# Mutations in a minibinder against a STAS domain-containing protein

The target is a STAS domain-containing protein from Devosiaceae.

Target sequence: MTGKREHTLVITGDAGIKSAAEVATGLKDALASYNKVCVDTRTLTAADISTVQSLLAARSSAAAQGKSLLMAVPLGVPLSAVLQAAGFLAASQVHRDFWIPSSDQP

Starting binder sequence: SDISDEELEEKLKELLEILVASMKKAKTDPNDEEILKERAKSLKAAYEVLGGDASEERMERIIKKYIKKIAA

Modelled complex:
């Protein structure tokens, strides 16, 4: 349900290199304020590798603080396209579960 | 703060690996100055998420060093 410790951070518009500092600040601020951050990318109009790097850095930062950062599904189309083009959604990729969380756990 | 380039590279290793993998998949010239400047800006932003602060020039140097190391 509605958890007061949880926050959905909506990233919208162009999250690529021209906005990289703003994306980074948004992620950093969300992790400073909440123990569990869910990043919603559905309204992105653009993304690039800088978007991917900032999100992975946010995952690492959350883990280092004992916090949680998760990606809301489905991923925004531009982000999904960057991940696919770079090969990061392949079954062998170490971060695949971060991008495509398995809902069917054993 | 006062960490060496080697320590910083280690902290950023995962991000550097992803950066290089992306460049290889896209067949991007790793010596292109415009690409390197964009990658340095990207890495700087990611480092800020990790709580760090470093110049784009330092990030460019780290990227160049890393690319050279894995090409050898």
């Amino acid at each position: 349900m509605t958890g007061k410790r949880e926050h959905t951070l909506v990233i919208t518009g162009d999250a690529g290199i021209k906005s990289a500092a703003e994306v980074a600040t948004g992620l950093k601020d969300a992790l400073a304020s909440y123990n569990k951050v869910c990043v919603d990318t559905r309204t992105l109009t653009a993304a690039d590798i800088s978007t991917v790097q900032s999100l992975l850095a946010a995952r690492s930062s959350a883990a280092a603080q004992g916090k949680s950062l998760l990606m809301a599904v489905p991923l925004g189309v531009p982000l999904s396209a960057v991940l696919q083009a770079a090969g990061f959604l392949a079954a062998s990729q170490v971060h695949r579960d971060f991008w495509i969380p398995s809902s069917d756990q054993p | 703060s006062d960490i060496s380039d080697e320590e910083l590279e280690e902290k950023l290793k995962e991000l550097l690996e992803i950066l290089v993998a992306s460049m290889k998949k896209a067949k991007t010239d790793p010596n292109d100055e415009e690409i390197l400047k964009e990658r340095a800006k990207s890495l700087k932003a990611a480092y800020e998420v990790l709580g760090g602060d470093a110049s784009e020039e330092r990030m460019e140097r780290i990227i160049k060093k890393y690319i050279k190391k894995i090409a050898a």

All structures and effects described here are computed predictions, and none has been verified by measurement.

## 1. Ser42Asn

Binder Ser42, in helix 2, rests against target Ser50 and hydrogen bonds to target Gln53. Replacing it with Asn is predicted to be deleterious. Asn42 keeps the Ser50 contact but loses the hydrogen bond, and binder Arg39 and Lys41 lose their hold on target Ile49 and Ile17. The larger side chain probably crowds a close approach between the proteins.

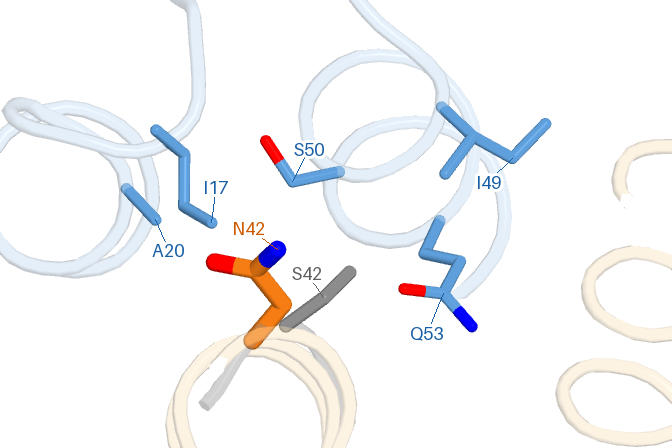
Ser42Asn near target Ile17, Ser50 and Gln53, with the old side chain in gray, the new one in orange and target residues in blue. Dashes in these pictures mark polar contacts in a single prediction; the description keeps to bonds found in a majority of the models.

## 2. Leu15Val and Ile18Leu

In helix 1, binder Leu15 contacts target Gln53 and shares a backbone hydrogen bond with it, while binder Ile18 meets target Leu56 and Phe88. Computed binding goes down sharply. Leu18 additionally reaches target Ile49, Val52 and Gln53, but Val15 lacks the hydrogen bond. Shortening residue 15 or reshaping residue 18 could each disturb the fit.

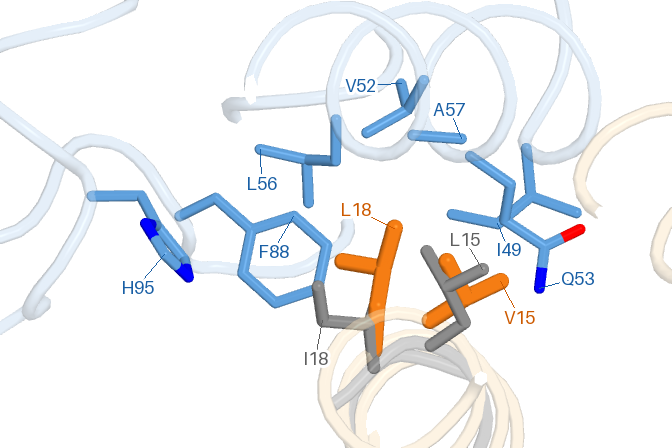
Leu15Val and Ile18Leu beside target Gln53, Leu56 and Phe88.

## 3. Glu14Leu and Ser42Leu

Binder Glu14 lies against target His95 and hydrogen bonds to it, and binder Ser42 engages target Ser50 and Gln53. The double mutation is strongly disfavored by the calculation, which finds no reliable binding arrangement. Leucine side chains cannot form either hydrogen bond, and added bulk at position 42 may compound the loss.

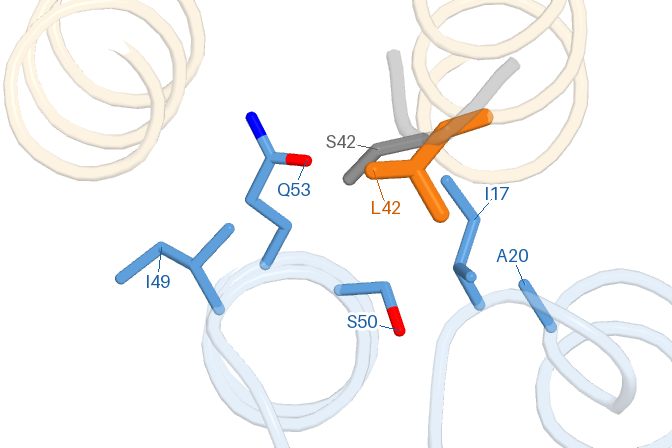
Ser42Leu with target Ile17, Ser50 and Gln53.

## 4. Ser22Lys

Binder Ser22, in helix 1, sits against target Ile49. With Lys here, predicted affinity falls. The Ile49 contact persists, and binder Ile18 and Glu38 gain contacts with target Ile49 and Ile17, so the contacts do not explain the decline. A long, charged side chain may be poorly suited to this nonpolar neighbor.

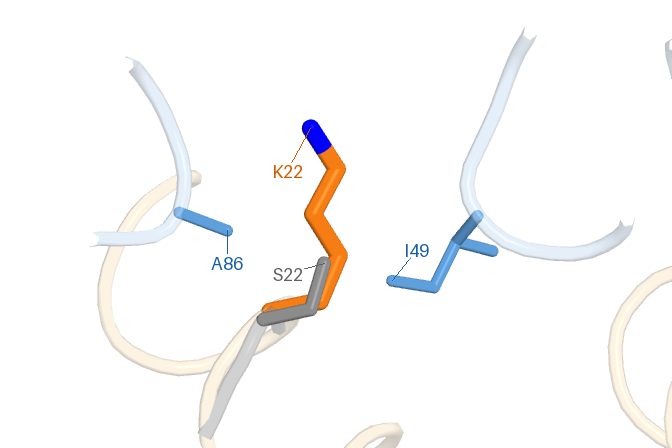
Ser22Lys near target Ile49 and Ala86.

## 5. Lys25Glu, Val49Ile, Glu60Leu and Ile67Leu

Binder Lys25 touches target Ala86, and binder Val49 lies against target Ala24, Ala57 and Ala58. Binder Glu60 and Ile67, in helix 3, have no persistent target contact. This candidate ranks higher and becomes the parent.

Binder Ile49 retains the alanine contacts, extends to target Lys28 and Ser54, and gains a backbone hydrogen bond with target Ser61. Glu25 adds target Ala85, while the helix 3 positions stay off the interface. Isoleucine's extra carbon plausibly fills the shallow, alanine-rich surface better, although no mutation is isolated here.

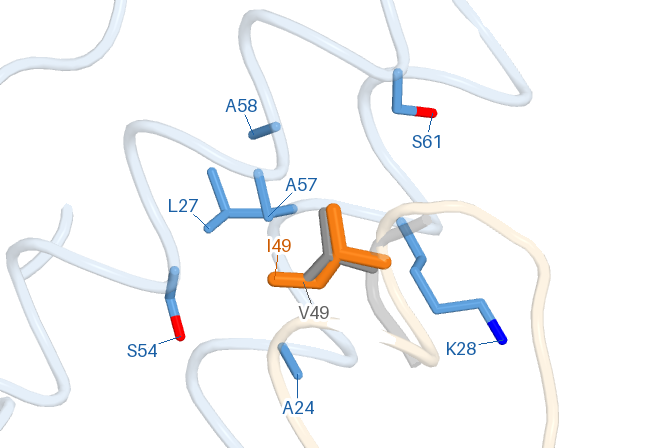
Val49Ile among target Ala24, Lys28, Ser54, Ala57, Ala58 and Ser61.

## 6. Ser42Gly

This mutation removes the binder serine side chain that meets target Ser50 and hydrogen bonds to target Gln53. It is predicted to be beneficial and is carried forward. Gly42 only grazes target Ile17, Ser50 and Gln53, and binder Leu50 loses its contact with target Ser60. Given the Asn result, room for helix 2 to settle seems to matter more here than the hydrogen bond.

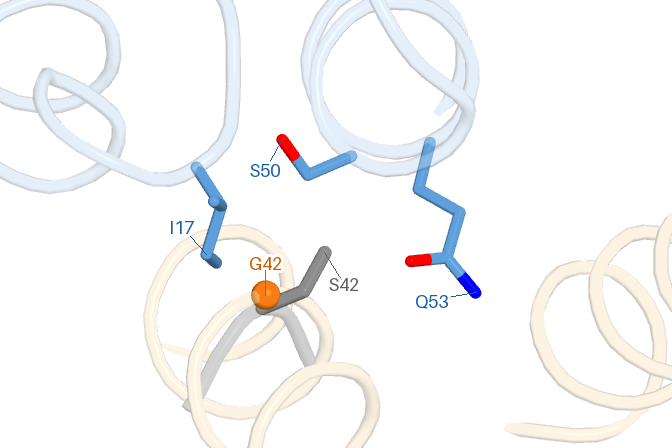
Ser42Gly facing target Ile17, Ser50 and Gln53.

## 7. Ala72Asn

Ala72, the binder's last residue, makes no lasting contact with the target. The change to Asn is predicted to be neutral, and the parent is retained. Asn72 also stays clear of the target, which probably explains the lack of effect.

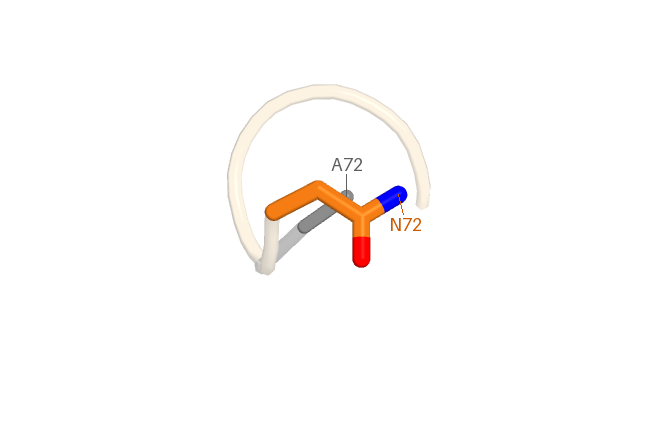
Ala72Asn, with no target residue close enough to be drawn.

## 8. Ile18Ala and Glu38Leu

In the parent, binder Ile18 contacts target Ile49, Leu56 and Phe88, while binder Glu38 brushes target Ile17. Computed binding goes up, and both mutations enter the new parent.

Ala18 keeps only Phe88, and Leu38 makes a nonpolar contact with Ile17. Binder Leu15 now reaches target Ala57 and binder Ile49 reaches target Leu27, although binder Ala21 leaves Phe88. A smaller residue 18 may let the helices seat more closely, and leucine should suit Ile17 better than a carboxylate does. The contributions cannot be separated.

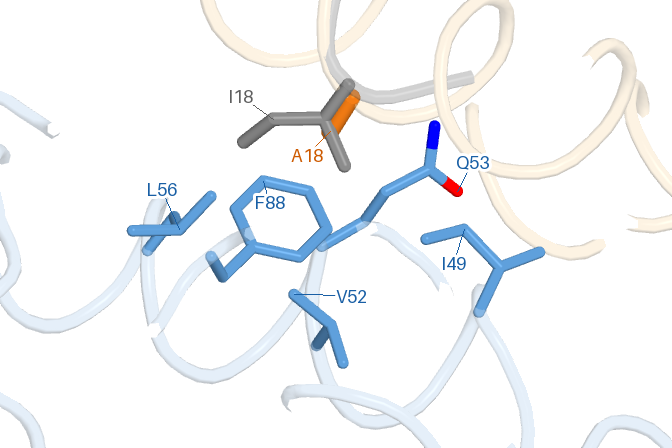
Ile18Ala near target Ile49, Leu56 and Phe88.

## 9. Leu15Pro and Leu50Gln

Binder Leu15 lies against target Gln53 and Ala57, and binder Leu50 also touches Ala57. The candidate ranks lower than the parent. Pro15 preserves the Gln53 contact and backbone hydrogen bond but loses Ala57, which Gln50 still meets. Proline may strain helix 1, and a polar amide may be a poorer partner for alanine.

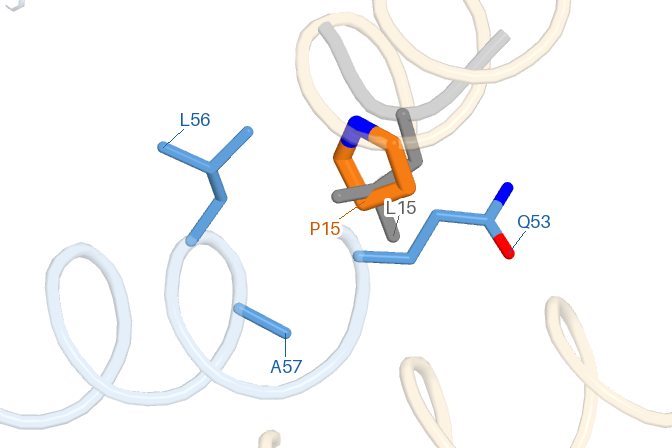
Leu15Pro beside target Gln53, Leu56 and Ala57.

## 10. Leu15Arg and Ile49Val

Binder Leu15 covers target Gln53 and Ala57, and binder Ile49 spans target Ala24, Leu27, Ser54, Ala57 and Ala58. Predicted affinity falls steeply, and no dependable complex emerges. Arginine brings bulk and charge to a largely uncharged patch, while valine offers less nonpolar surface. Either could be responsible.

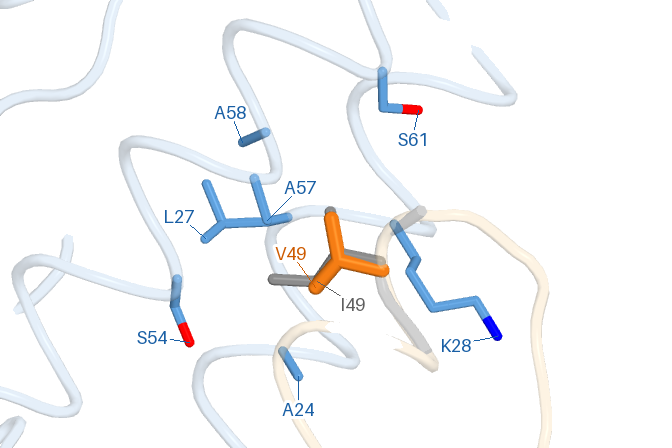
Ile49Val, overlaid on the parent's pose, with target Ala24, Leu27, Ser54 and Ala57.

## 11. Glu25Ala

Binder Glu25 leans against target Ala85 and Ala86. Trimming it to Ala leaves computed binding essentially unchanged, and the parent stays. Ala25 only skims those residues, suggesting that neither the contacts nor the negative charge contribute much.

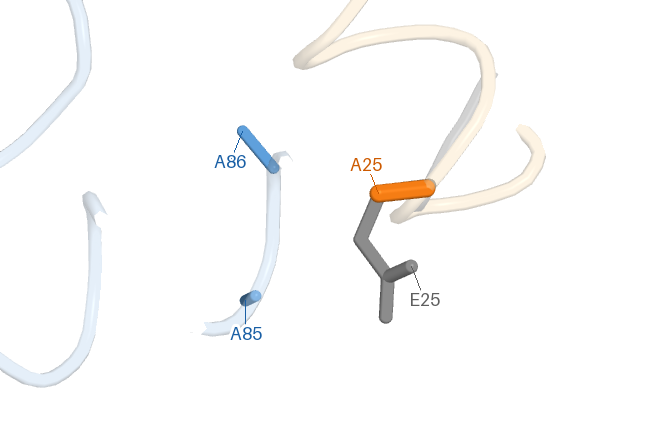
Glu25Ala next to target Ala85 and Ala86.

## 12. Ala46Gly, Glu48Gln, Ile49Val and Leu50Met

All of these positions lie in binder helix 2. Ala46 contacts target Gln53, Glu48 grazes target Lys28, Ile49 occupies the alanine-rich surface, and Leu50 meets target Ala57. The combination is predicted to be strongly deleterious.

Gly46 has only faint contacts, and Val49 keeps its neighbors but loses the backbone hydrogen bond with target Ser61. Gln48 gains contact with target Ala24 and a hydrogen bond to target Thr25, while Met50 stays on Ala57. Looser packing and a glycine-weakened helix may outweigh the gains.

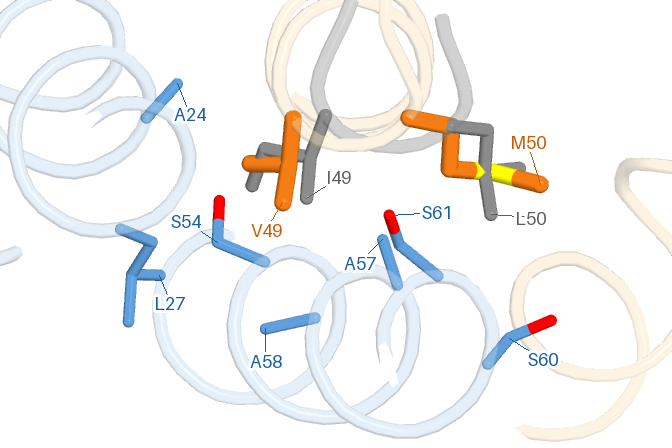
Ile49Val and Leu50Met near target Ala24, Leu27, Ala57 and Ser61.

## 13. Leu15Phe and Ala18Met

Binder Leu15 touches target Gln53 and Ala57, and binder Ala18 touches target Phe88. Enlarging both is disfavored by the calculation. Phe15 keeps the leucine's contacts, and Met18 adds target Ile49, Val52, Gln53 and Leu56. However, binder Glu25 loses target Ala86 and binder Ile49 loses target Leu27. Extra bulk on helix 1 may prop the binder away from the target elsewhere.

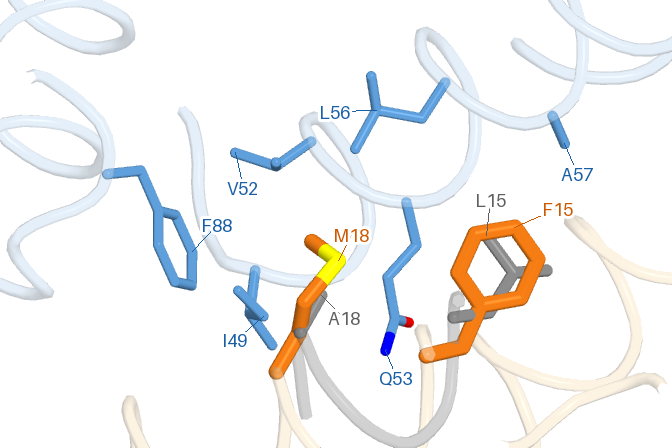
Leu15Phe and Ala18Met with target Val52, Gln53, Leu56, Ala57 and Phe88.

## 14. Leu19Tyr and Ile49Glu

Binder Leu19 lightly touches target Ile49 and Gln53, whereas binder Ile49 has extensive contacts around target Leu27 and Ala57. This candidate ranks far lower, with no credible placement on the target. Burying a carboxylate against a mostly nonpolar surface is a likely cost, although the bulky tyrosine may also interfere.

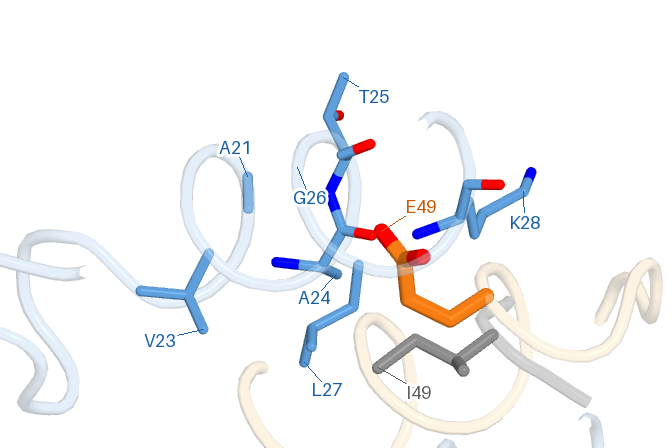
Ile49Glu, overlaid on the parent's pose, near target Ala24, Leu27 and Lys28.

## 15. Gly42Ala and Leu50Met

Binder Gly42 passes close to target Ile17, Ser50 and Gln53, and binder Leu50 rests on target Ala57. Computed binding goes down. Ala42 presses against Ser50 and Met50 keeps Ala57, but binder Lys41 loses target Ile17, as it does with Asn42, and binder Glu25 loses target Ala86. Even a methyl group may crowd position 42, though the methionine could share the blame.

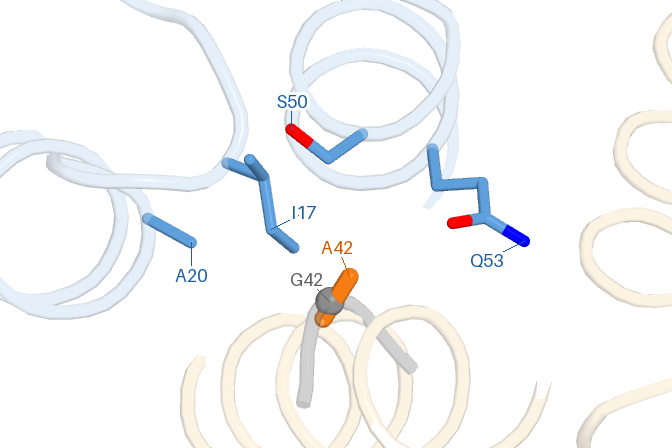
Gly42Ala beside target Ile17, Ser50 and Gln53.

## 16. Ile49Phe

Binder Ile49 contacts target Ala24, Leu27, Ser54, Ala57 and Ala58 and has a backbone hydrogen bond with target Ser61. With Phe in its place, predicted affinity falls markedly. The ring reaches target Lys28, but the Ser54 contact and the hydrogen bond disappear. Because this mutation stands alone, it suggests that the site selects for shape as well as hydrophobicity.

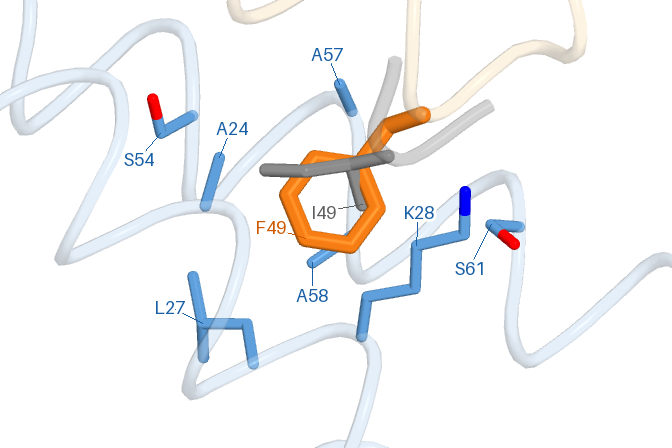
Ile49Phe among target Leu27, Lys28, Ser54, Ala57 and Ser61.

## 17. Leu15Ala and Arg39Tyr

Binder Leu15 engages target Gln53 and Ala57, and binder Arg39 lies along target Ile49. The pair is strongly disfavored by the calculation. Tyr39 maintains the Ile49 contact, but Ala15 loses Ala57 and the backbone hydrogen bond with Gln53. A new salt bridge between binder Glu14 and target Arg59 does not compensate. Alanine may leave a gap at position 15, although an effect of the tyrosine cannot be excluded.

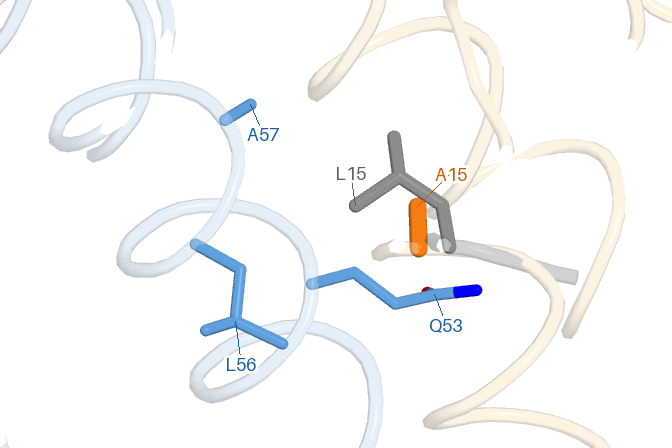
Leu15Ala near target Gln53, Leu56 and Ala57.

## 18. Glu14Ser and Ser22Gly

Binder Glu14 hydrogen bonds to target His95, and binder Ser22 abuts target Ile49. Shortening both is predicted to be deleterious. Ser14 loses the hydrogen bond and only brushes His95, while Gly22 makes slight contact with target Ile49 and Ala86. Either weakened contact, or greater flexibility in helix 1, could account for the result.

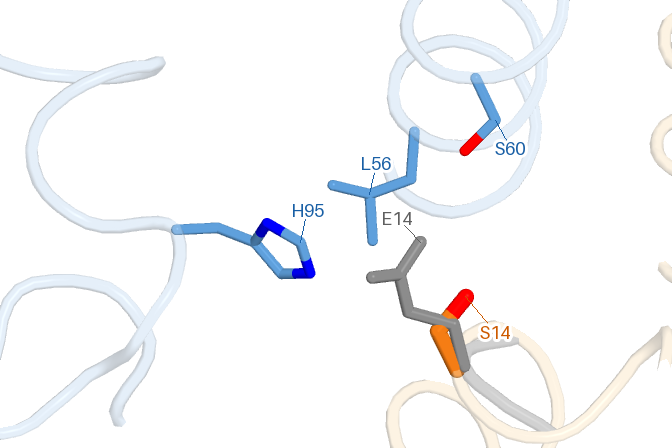
Glu14Ser with target Leu56, Ser60 and His95.

## 19. Leu15Phe, Ala18Glu, Leu38Asn and Leu50Arg

These nonpolar binder residues contact target Gln53 and Ala57 (Leu15), Phe88 (Ala18), Ile17 (Leu38) and Ala57 (Leu50). Computed binding goes down substantially, and the binder shifts on the target.

Phe15 retains only Ala57, and Glu18 takes over the hydrogen bond to target His95 from binder Glu14. Asn38 leaves Ile17, and Arg50 has no stable contact. Putting polar groups against nonpolar patches probably helps displace the binder, but no single mutation can be held responsible.

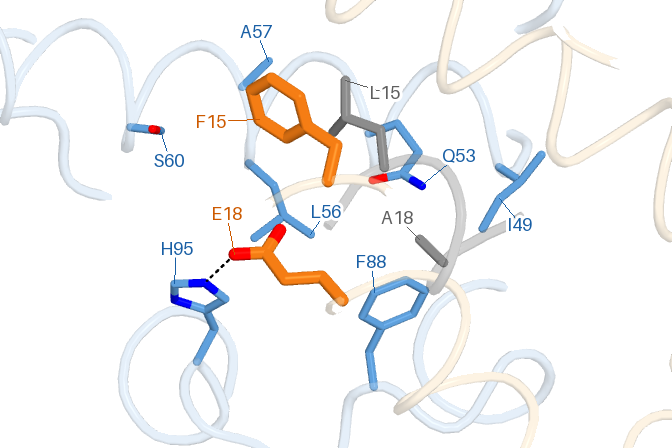
Leu15Phe and Ala18Glu near target Gln53, Ala57, Phe88 and His95.

## The final design and the target's preferences

Candidate 8 is the best design overall. It carries Ile18Ala, Lys25Glu, Glu38Leu, Ser42Gly, Val49Ile, Glu60Leu and Ile67Leu, ranks far higher than the starting binder, and has a confidently predicted interface.

Final binder sequence: SDISDEELEEKLKELLEALVASMKEAKTDPNDEEILKLRAKGLKAAYEILGGDASEERMLRIIKKYLKKIAA

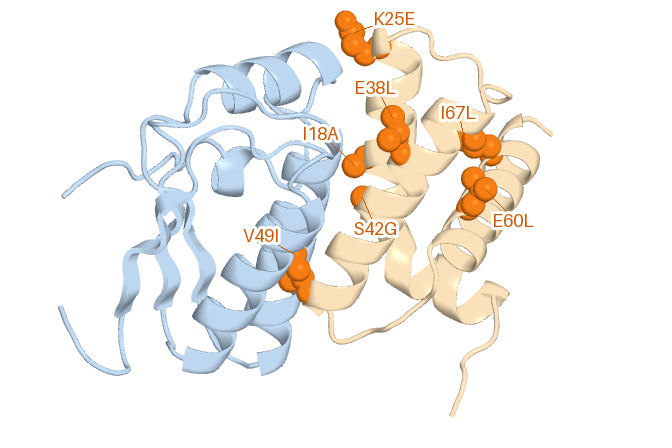
The final complex, with the target in pale blue, the binder in pale orange and side chains that differ from the start as orange spheres.

The predictions favor a close, mostly nonpolar fit by binder helices 1 and 2. The clearest preferences are for isoleucine at binder position 49, against target Ala24, Leu27, Ala57 and Ala58, and glycine at position 42, opposite target Ser50. With less certainty, because they are only changed in combination, the calculation favors binder Leu15 against target Gln53 and Ala57, a small Ala18 at target Phe88, and Leu38 at target Ile17. The same applies to Ala46 at target Gln53, Leu50 at target Ala57, and Glu14 as a hydrogen bond partner for target His95. Binder Ser22 is preferred beside target Ile49, while positions 25 and 72 tolerate the changes tested.

The predictions argue against an aromatic ring at binder position 49, bulk at positions 18 and 42, and charged side chains on the nonpolar patches. Additional contacts alone are a poor guide, since several candidates gain them and still rank lower.